Researcher: The target is a periplasmic divalent cation tolerance protein from Nonomuraea.

Target sequence: MADQVQILTTAESREDAYALAQNLIHDQLATSAQVAGPIVSIFMQGSAMVEAQQWQLVLRTTAAQVSAVREIVSASEFVVVPVLDGDAE

Starting minibinder: MSRRQLRRLRRAFRRALRRVLRLAAREFPGAGPEDFAAILPLLLVNPDDPDDVQIRVHVSEPTELTEAIGRFIFRELARFLERWQREQ

The two are predicted to dock like this:
Amino acid sequence: MADQVQILTTAESREDAYALAQNLIHDQLATSAQVAGPIVSIFMQGSAMVEAQQWQLVLRTTAAQVSAVREIVSASEFVVVPVLDGDAE
Amino acid sequence: MSRRQLRRLRRAFRRALRRVLRLAAREFPGAGPEDFAAILPLLLVNPDDPDDVQIRVHVSEPTELTEAIGRFIFRELARFLERWQREQ
């Protein structure tokens, strides 16, 4: 019973997002990847509100593989979301 | 942060988000469900630093309208988080 997760992360260009997705699937660290964008991300940087254009990458993998994915993904946003039902079989 | 505090924060954030979305609907009466669907508010908790809690808002394929809504929602949620942190 492999616990499935989604990982949400961001990239600074569409090309960077695609390259990261391809590398993770090629190395069998993710079973699927979706690239969405452009998005505007709104967040605090120090005391200033920042709006930055990014691309969102959504990965499907197992909980056991999260650390390996983290070693490859250098983005500051790295959100792990459990998959509880309706798995992607 | 303790597991109890995290559960309380999650509940408080959910209530704040509902309130903020109602305020946004009133502030932006021309916005429809598809505009709100473009906006993803996130509460990010850092497992390595329990005092590191952040608000982030993503606006998909942004327009002038959805960016304005996103900024409004971000400001209101950031204000909520600041208040919550001061009370802890």
């Amino acid at each position: 019973m492999a616990d499935q997760v989604q990982i949400l992360t961001t990239a600074e260009s569409r090309e960077d997002a695609y390259a990261l997705a391809q590398n993770l699937i090629h190395d069998q660290l993710a079973t699927s990847a979706q690239v969405a964008g452009p998005i505007v991300s709104i967040f605090m940087q120090g005391s200033a509100m920042v709006e930055a254009q990014q691309w969102q990458l959504v990965l499907r993998t197992t909980a056991a593989q999260v650390s390996a994915v983290r070693e490859i993904v250098s983005a500051s946003e790295f959100v792990v979301v459990p998959v509880l039902d309706g798995d992607a079989e | 942060m303790s597991r109890r505090q995290l559960r309380r924060l999650r509940r408080a954030f959910r209530r704040a988000l509902r309130r903020v979305l109602r305020l946004a609907a009133r502030e932006f009466p021309g916005a429809g469900p598809e505009d709100f669907a473009a906006i993803l508010p996130l509460l990010l908790v850092n497992p390595d630093d329990p005092d590191d809690v952040q608000i982030r808002v993503h606006v998909s394929e942004p327009t002038e309208l959805t960016e304005a809504i996103g900024r409004f929602i971000f400001r209101e949620l950031a204000r909520f988080l600041e208040r919550w942190q001061r009370e802890q």

Modeller: All structures and binding effects here are computed predictions, not laboratory measurements.

Researcher: With the starting binder as the template, what do Leu44→Phe, Phe74→Asp and Arg75→Lys do?

Modeller: They are predicted to destabilize the complex severely, leaving no reliable pose. Binder Phe74, on helix 3, rests against target Ile42, Phe43, Met44 and Met49, and a charged aspartate probably suits that greasy patch poorly. Binder Arg75 also touches target Met49, and Leu44 grazes target Val79, so the blame may be shared.

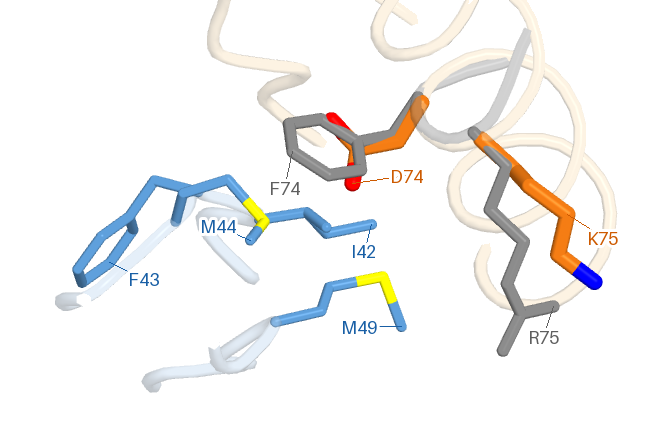
Phe74→Asp and Arg75→Lys overlaid on the template's pose near target Ile42, Phe43, Met44 and Met49, with old side chains gray, new ones orange and target residues blue. Here and below, any dashes link polar atoms that lie close in one sampled model; only those that persist from model to model count as bonds in the text.

Researcher: What about Glu61→Val with Arg71→Pro?

Modeller: The modelled interface deteriorates drastically, and the binder's placement becomes uncertain. Binder Arg71 lies against target Met49 and forms a salt bridge with target Glu51. Proline cannot supply that charge and may distort helix 3. The loop residue Glu61 bonds to target Pro38 through its backbone, which valine could in principle still do.

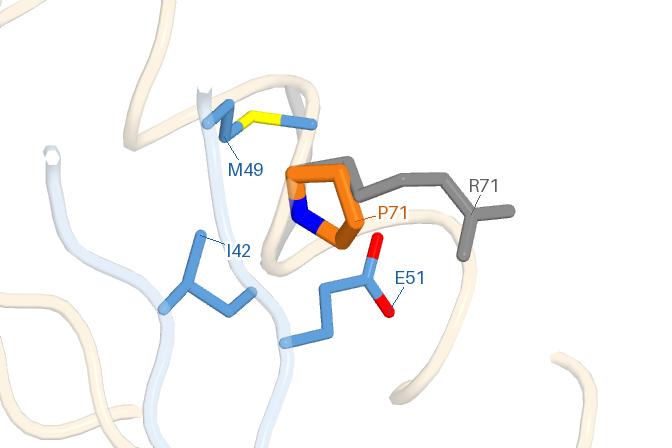
Arg71→Pro overlaid on the template's pose, near target Met49 and Glu51.

Researcher: And Leu42→Arg with His58→Thr?

Modeller: This pair is predicted to be harmless but no improvement, so the template stays. On binder strand 2, Thr58 keeps the histidine's packing against target Ile39 and Ser41 but loses its hydrogen bonds to target Gln56 and Glu77. On strand 1, Arg42 forms a salt bridge with that glutamate, which leucine only brushed. Gain and loss may cancel.

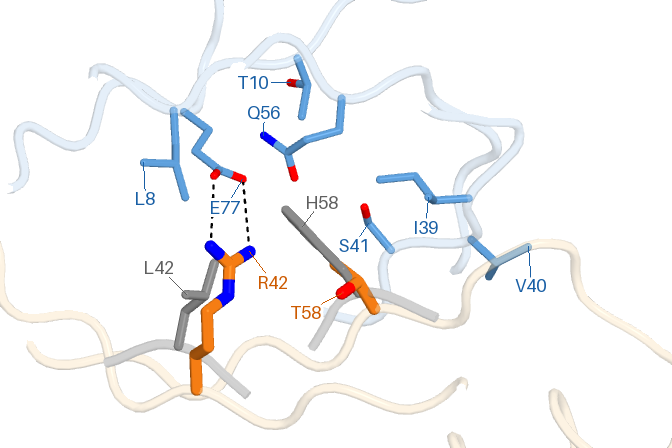
His58→Thr and Leu42→Arg with target Ile39, Ser41, Gln56 and Glu77.

Researcher: How do the loop replacements Ser60→Asp and Pro62→Leu fare?

Modeller: They are predicted to be harmful. The contacts don't explain why: binder residue 60 still skims target Pro38 and Ile39, and residue 62 still leans on target Val40. Losing proline's rigidity might loosen the loop.

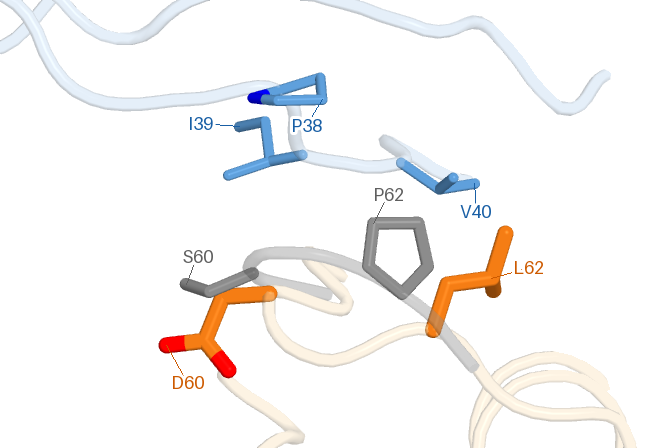
Pro62→Leu and Ser60→Asp beside target Pro38, Ile39 and Val40.

Researcher: What happens with Val59→Ser and Glu61→Lys?

Modeller: The modelled interface deteriorates. Binder Ser59 preserves the backbone hydrogen bond to target Val40, but Lys61 loses the one to target Pro38, and binder Pro62 comes away from target Val40. Serine favors strands less than valine does, so this end of the strand pairing may be fraying.

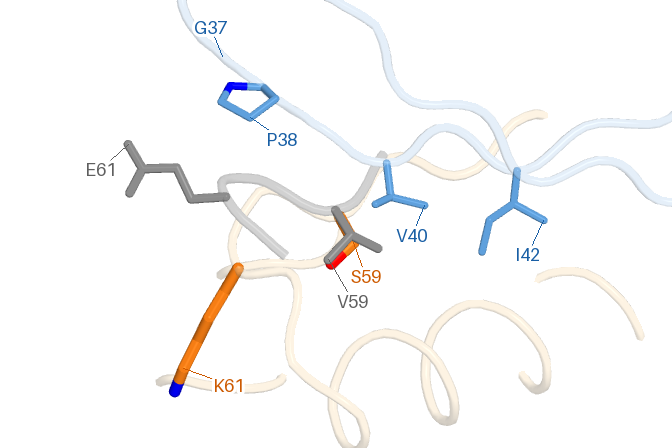
Val59→Ser and Glu61→Lys near target Pro38 and Val40.

Researcher: Suppose the design carries Val57→Phe, Val59→Ala and Phe74→Glu.

Modeller: Strong destabilization is predicted, with no dependable pose. The binder's valines pair backbone to backbone with target Ile42 and Val40, and Val57 also packs against that isoleucine. Phenylalanine may crowd this spot, alanine may weaken the strand, and glutamate brings charge to the hydrophobic patch.

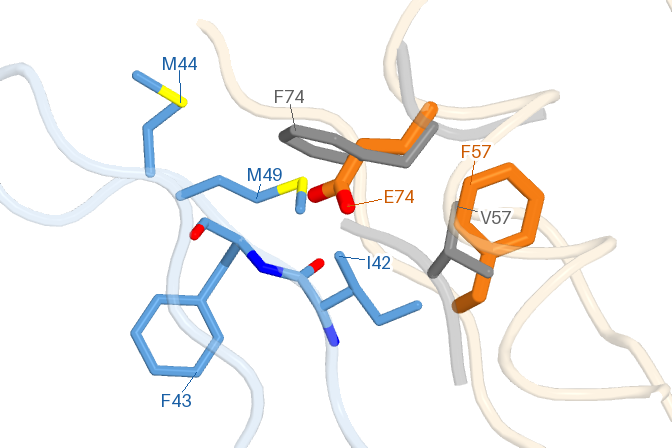
Phe74→Glu and Val57→Phe overlaid on the template's pose, by target Ile42, Phe43, Met44 and Met49.

Researcher: What of Val57→Met, Gly70→Asn and Arg71→His?

Modeller: The set is predicted to be very harmful, and no clear binding mode emerges. Binder Val57 and Gly70 both sit by target Ile42, where larger side chains may not fit. Histidine, short and mostly neutral, is unlikely to reproduce the binder arginine's salt bridge to target Glu51.

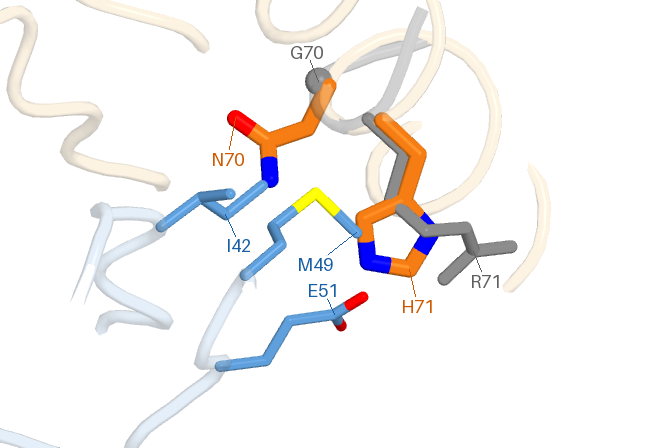
Arg71→His and Gly70→Asn overlaid on the template's pose, near target Ile42, Met49 and Glu51.

Researcher: How does His58→Thr behave alongside Phe74→Arg?

Modeller: The modelled interface deteriorates so far that no pose can be trusted. Binder Thr58 is tolerated alongside Arg42, so suspicion falls mainly on Arg74, although Arg42 may have been compensating. The target's hydrophobic patch seems to welcome positive charge no more than negative.

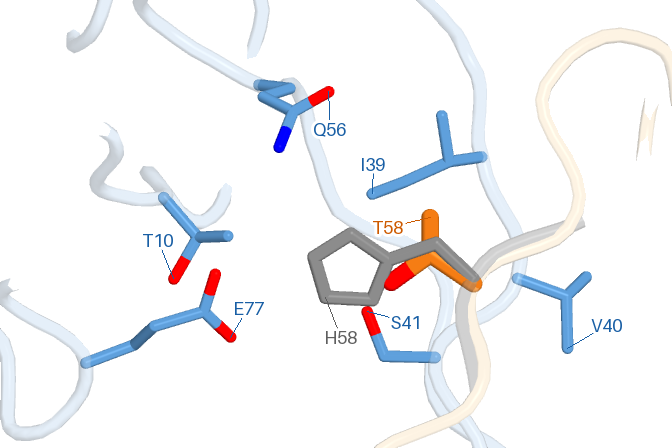
His58→Thr overlaid on the template's pose, with target Ile39, Ser41, Gln56 and Glu77.

Researcher: And His58→Phe, Val59→Ile and Phe74→Trp?

Modeller: These are predicted to destabilize the complex greatly, leaving its arrangement unresolved. Phenylalanine cannot make binder His58's hydrogen bonds to target Gln56 and Glu77, while isoleucine and tryptophan add bulk near target Val40 and Ile42. Shape may matter as well as hydrophobicity.

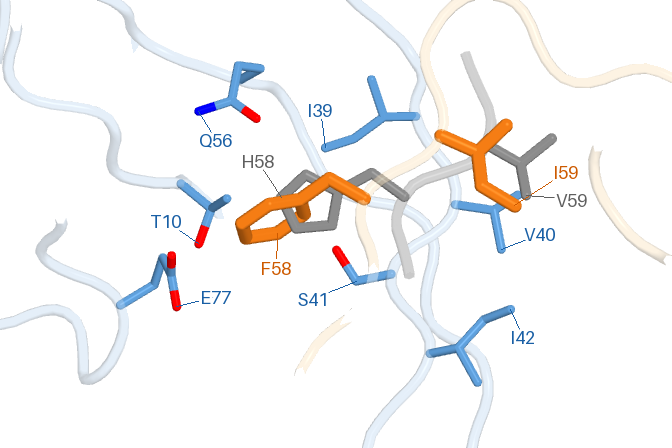
His58→Phe and Val59→Ile among target Ile39, Val40, Ser41, Gln56 and Glu77.

Researcher: What comes of Glu61→Tyr with Gly70→Glu?

Modeller: Serious harm is predicted, with no convincing pose. Binder Gly70 lies close to target Ile42, so glutamate may force bulk and charge between helix and target. Tyrosine could also disturb the binder loop's backbone bond to target Pro38.

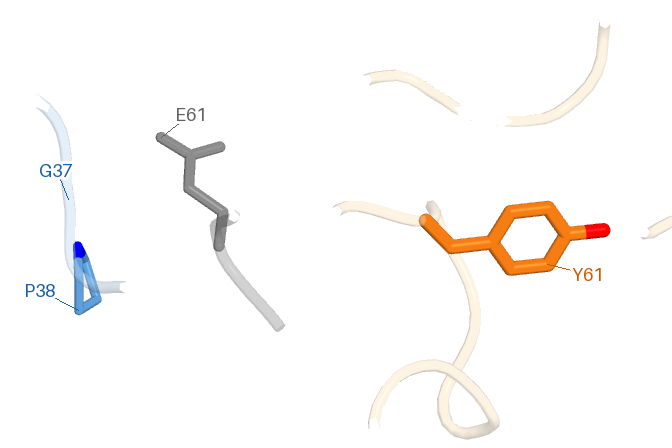
Glu61→Tyr overlaid on the template's pose, beside target Gly37 and Pro38.

Researcher: What do Gly30→Glu and Leu44→His do?

Modeller: They are predicted to stabilize the complex, and this design becomes the template. Where leucine only grazed target Val79, binder His44 hydrogen-bonds to the backbone of target Ser76 and Phe78 and rests on target Glu77. Binder Pro47 now meets target Phe78, Asp48 pairs with target Arg70, and His58 trades packing for a hydrogen bond at target Ser41. Binder Glu30 makes no lasting target contact, so histidine is the likelier contributor, its polar ring suiting the target loop's exposed backbone.

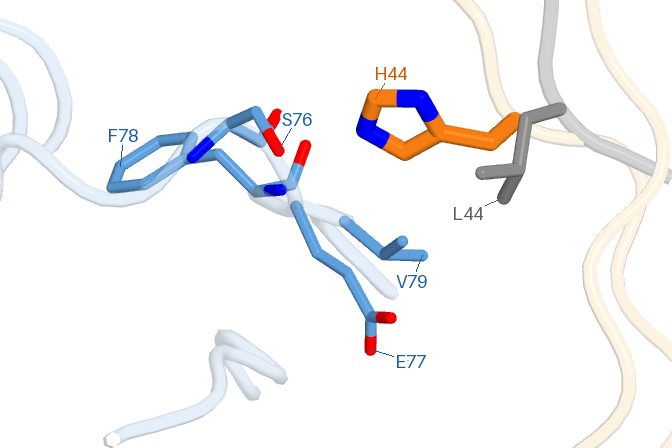
Leu44→His with target Ser76, Glu77, Phe78 and Val79.

Researcher: How about Glu67→Asp and Arg71→Lys on this template?

Modeller: The modelled interface deteriorates, though the contacts look alike and offer no clear reason. Binder Asp67 still holds a negative charge near target Glu51, and Lys71 keeps the salt bridge there and the packing on target Met49. Aspartate's lower helix propensity might contribute.

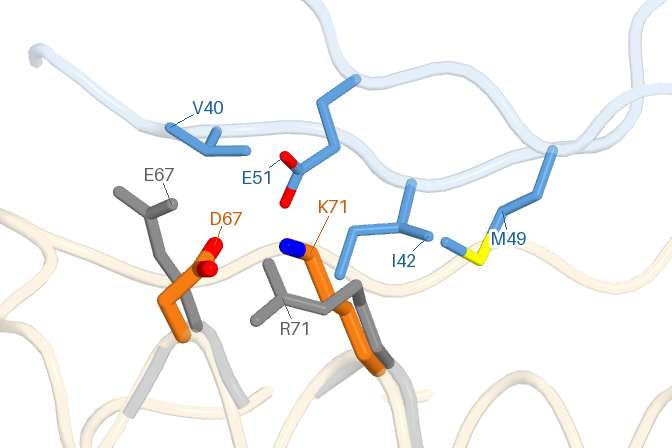
Arg71→Lys and Glu67→Asp near target Met49 and Glu51.

Researcher: And His44→Asn, Arg56→Tyr and His58→Ile?

Modeller: Together they are predicted to be harmful. Binder Asn44 keeps the bond to target Ser76 but loses the one to Phe78. Tyr56 adds packing on target Ser41 but gives up the salt bridge to target Glu77, and Ile58 cannot hydrogen-bond to either. Binder Asp48 also loses its pairing with target Arg70. The extra packing apparently fails to repay these polar losses.

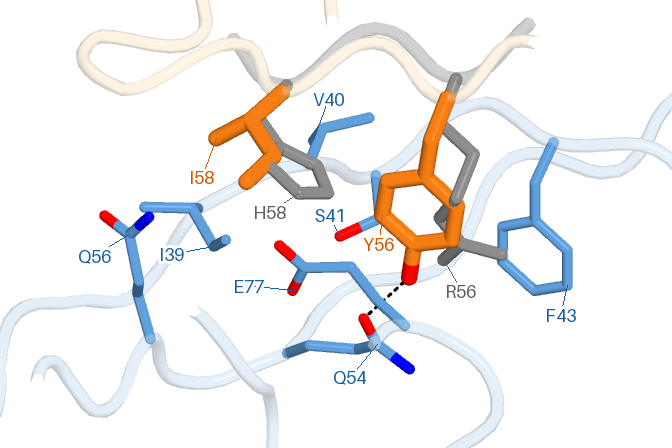
Arg56→Tyr and His58→Ile with target Ile39, Ser41, Phe43 and Glu77.

Researcher: What is the effect of Ala38→Arg, Leu40→Gln and Glu67→Arg?

Modeller: The modelled interface improves, and all three carry forward into the template. On binder helix 3, Arg67 turns a like-charge encounter with target Glu51 into a salt bridge and packs against target Val40. On strand 1, Gln40 hydrogen-bonds to target Gln56, which leucine merely brushed. Binder Arg38 has no consistent target contact. Either new polar interaction could account for the gain.

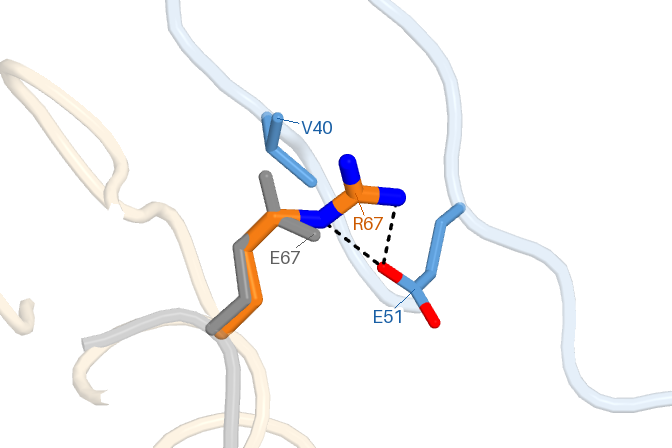
Glu67→Arg beside target Val40 and Glu51.

Researcher: What if Glu30→Gly and His44→Leu restore the starting residues?

Modeller: That is predicted to destabilize the complex. Binder Leu44 touches target Glu77 but cannot hydrogen-bond to the neighboring backbone. Binder Pro47 leaves target Phe78, and Arg56 loses its bond to target Gln54 and its packing on Glu77. This supports histidine as an anchor, though residue 30 again changes with it.

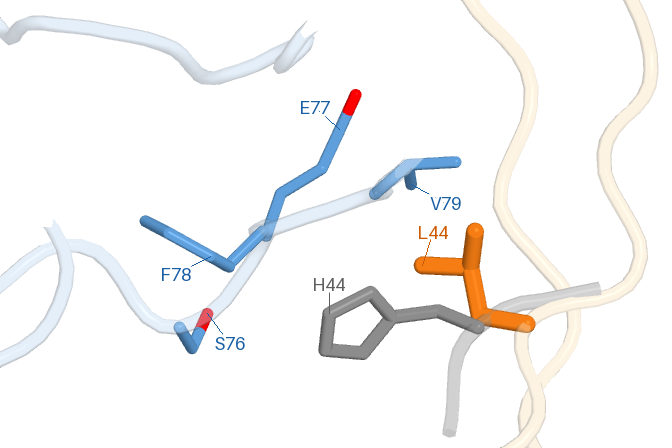
His44→Leu with target Ser76, Glu77, Phe78 and Val79.

Researcher: How do Gln54→Leu, Pro62→Ile and Gly70→Glu fare?

Modeller: They are predicted to be highly harmful, and the binder finds no well-defined position. Binder Gln54 only skirts target Phe43 and Met44, while Pro62 sits on target Val40. Every replacement of binder Gly70 so far accompanies a lost pose, suggesting little room beside target Ile42, but none occurs alone.

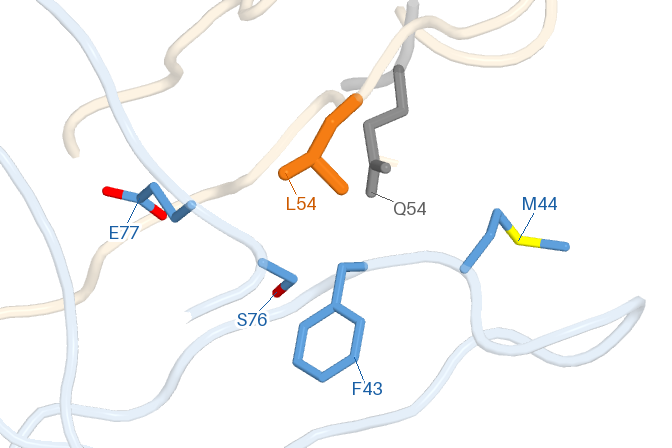
Gln54→Leu overlaid on the template's pose, near target Phe43 and Met44.

Researcher: What about Val59→Ala with Phe74→Glu?

Modeller: Severe destabilization is predicted, again without a credible pose, even with binder Val57 intact. Alanine could still bond to the backbone of target Val40, so the likelier cause is glutamate replacing the ring that covers the target's hydrophobic patch.

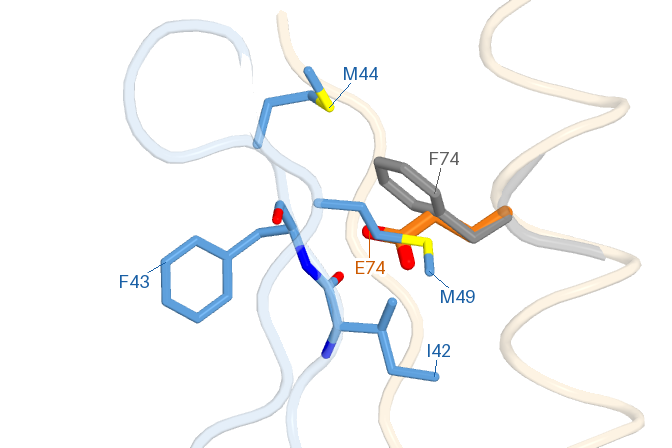
Phe74→Glu overlaid on the template's pose, against target Ile42, Phe43, Met44 and Met49.

Researcher: And Asp48→Gly with Val59→Leu?

Modeller: The modelled interface deteriorates sharply. Binder Leu59 keeps the backbone bond and even adds packing on target Val40 and Ile42. Binder residue 48 only grazes target Arg70 before and after, but Pro47 loses target Phe78. Glycine may loosen that loop, or leucine may strain the strand pairing; the contacts alone don't account for so large a drop.

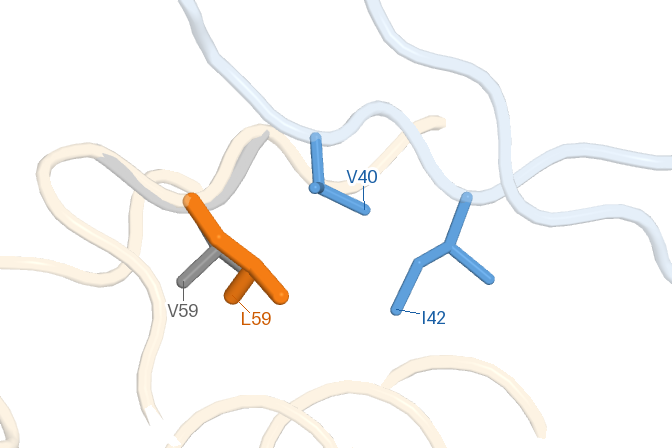
Val59→Leu beside target Val40 and Ile42.

Researcher: Which design is best overall?

Modeller: The template carrying Gly30→Glu, Ala38→Arg, Leu40→Gln, Leu44→His and Glu67→Arg. It has a confidently modelled interface and is predicted to bind far better than the starting design.

Its sequence: MSRRQLRRLRRAFRRALRRVLRLAAREFPEAGPEDFARIQPLLHVNPDDPDDVQIRVHVSEPTELTRAIGRFIFRELARFLERWQREQ

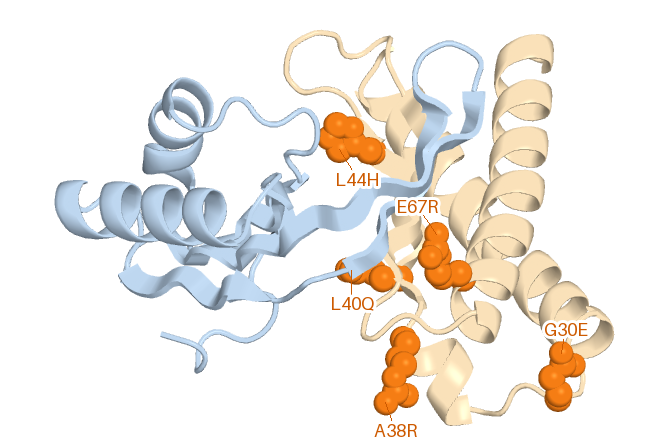
The whole final complex, with the target pale blue, the binder pale orange and side chains that differ from the start as orange spheres.

Researcher: What does this target want from a binder?

Modeller: The predictions favor a strand paired with the backbone of target Val40 and Ile42, with valines at binder positions 57 and 59, followed by a loop containing Pro62. On the adjoining helix, they favor Phe74 over target Ile42, Phe43, Met44 and Met49, a tiny Gly70, and arginines at 67 and 71 facing target Glu51.

Elsewhere they favor polar partners: binder Arg56 and His58 for target Glu77, Gln40 for target Gln56, and His44 for the backbone of target Ser76 and Phe78, with binder Pro47 packed nearby.

They disfavor charge or extra bulk at binder position 74, larger residues at 57, 59 and 70, proline at 71, acidic residues near target Glu51, and trading polar bonds for hydrophobic contact. Since every design changes several residues together, each single-position preference remains an inference.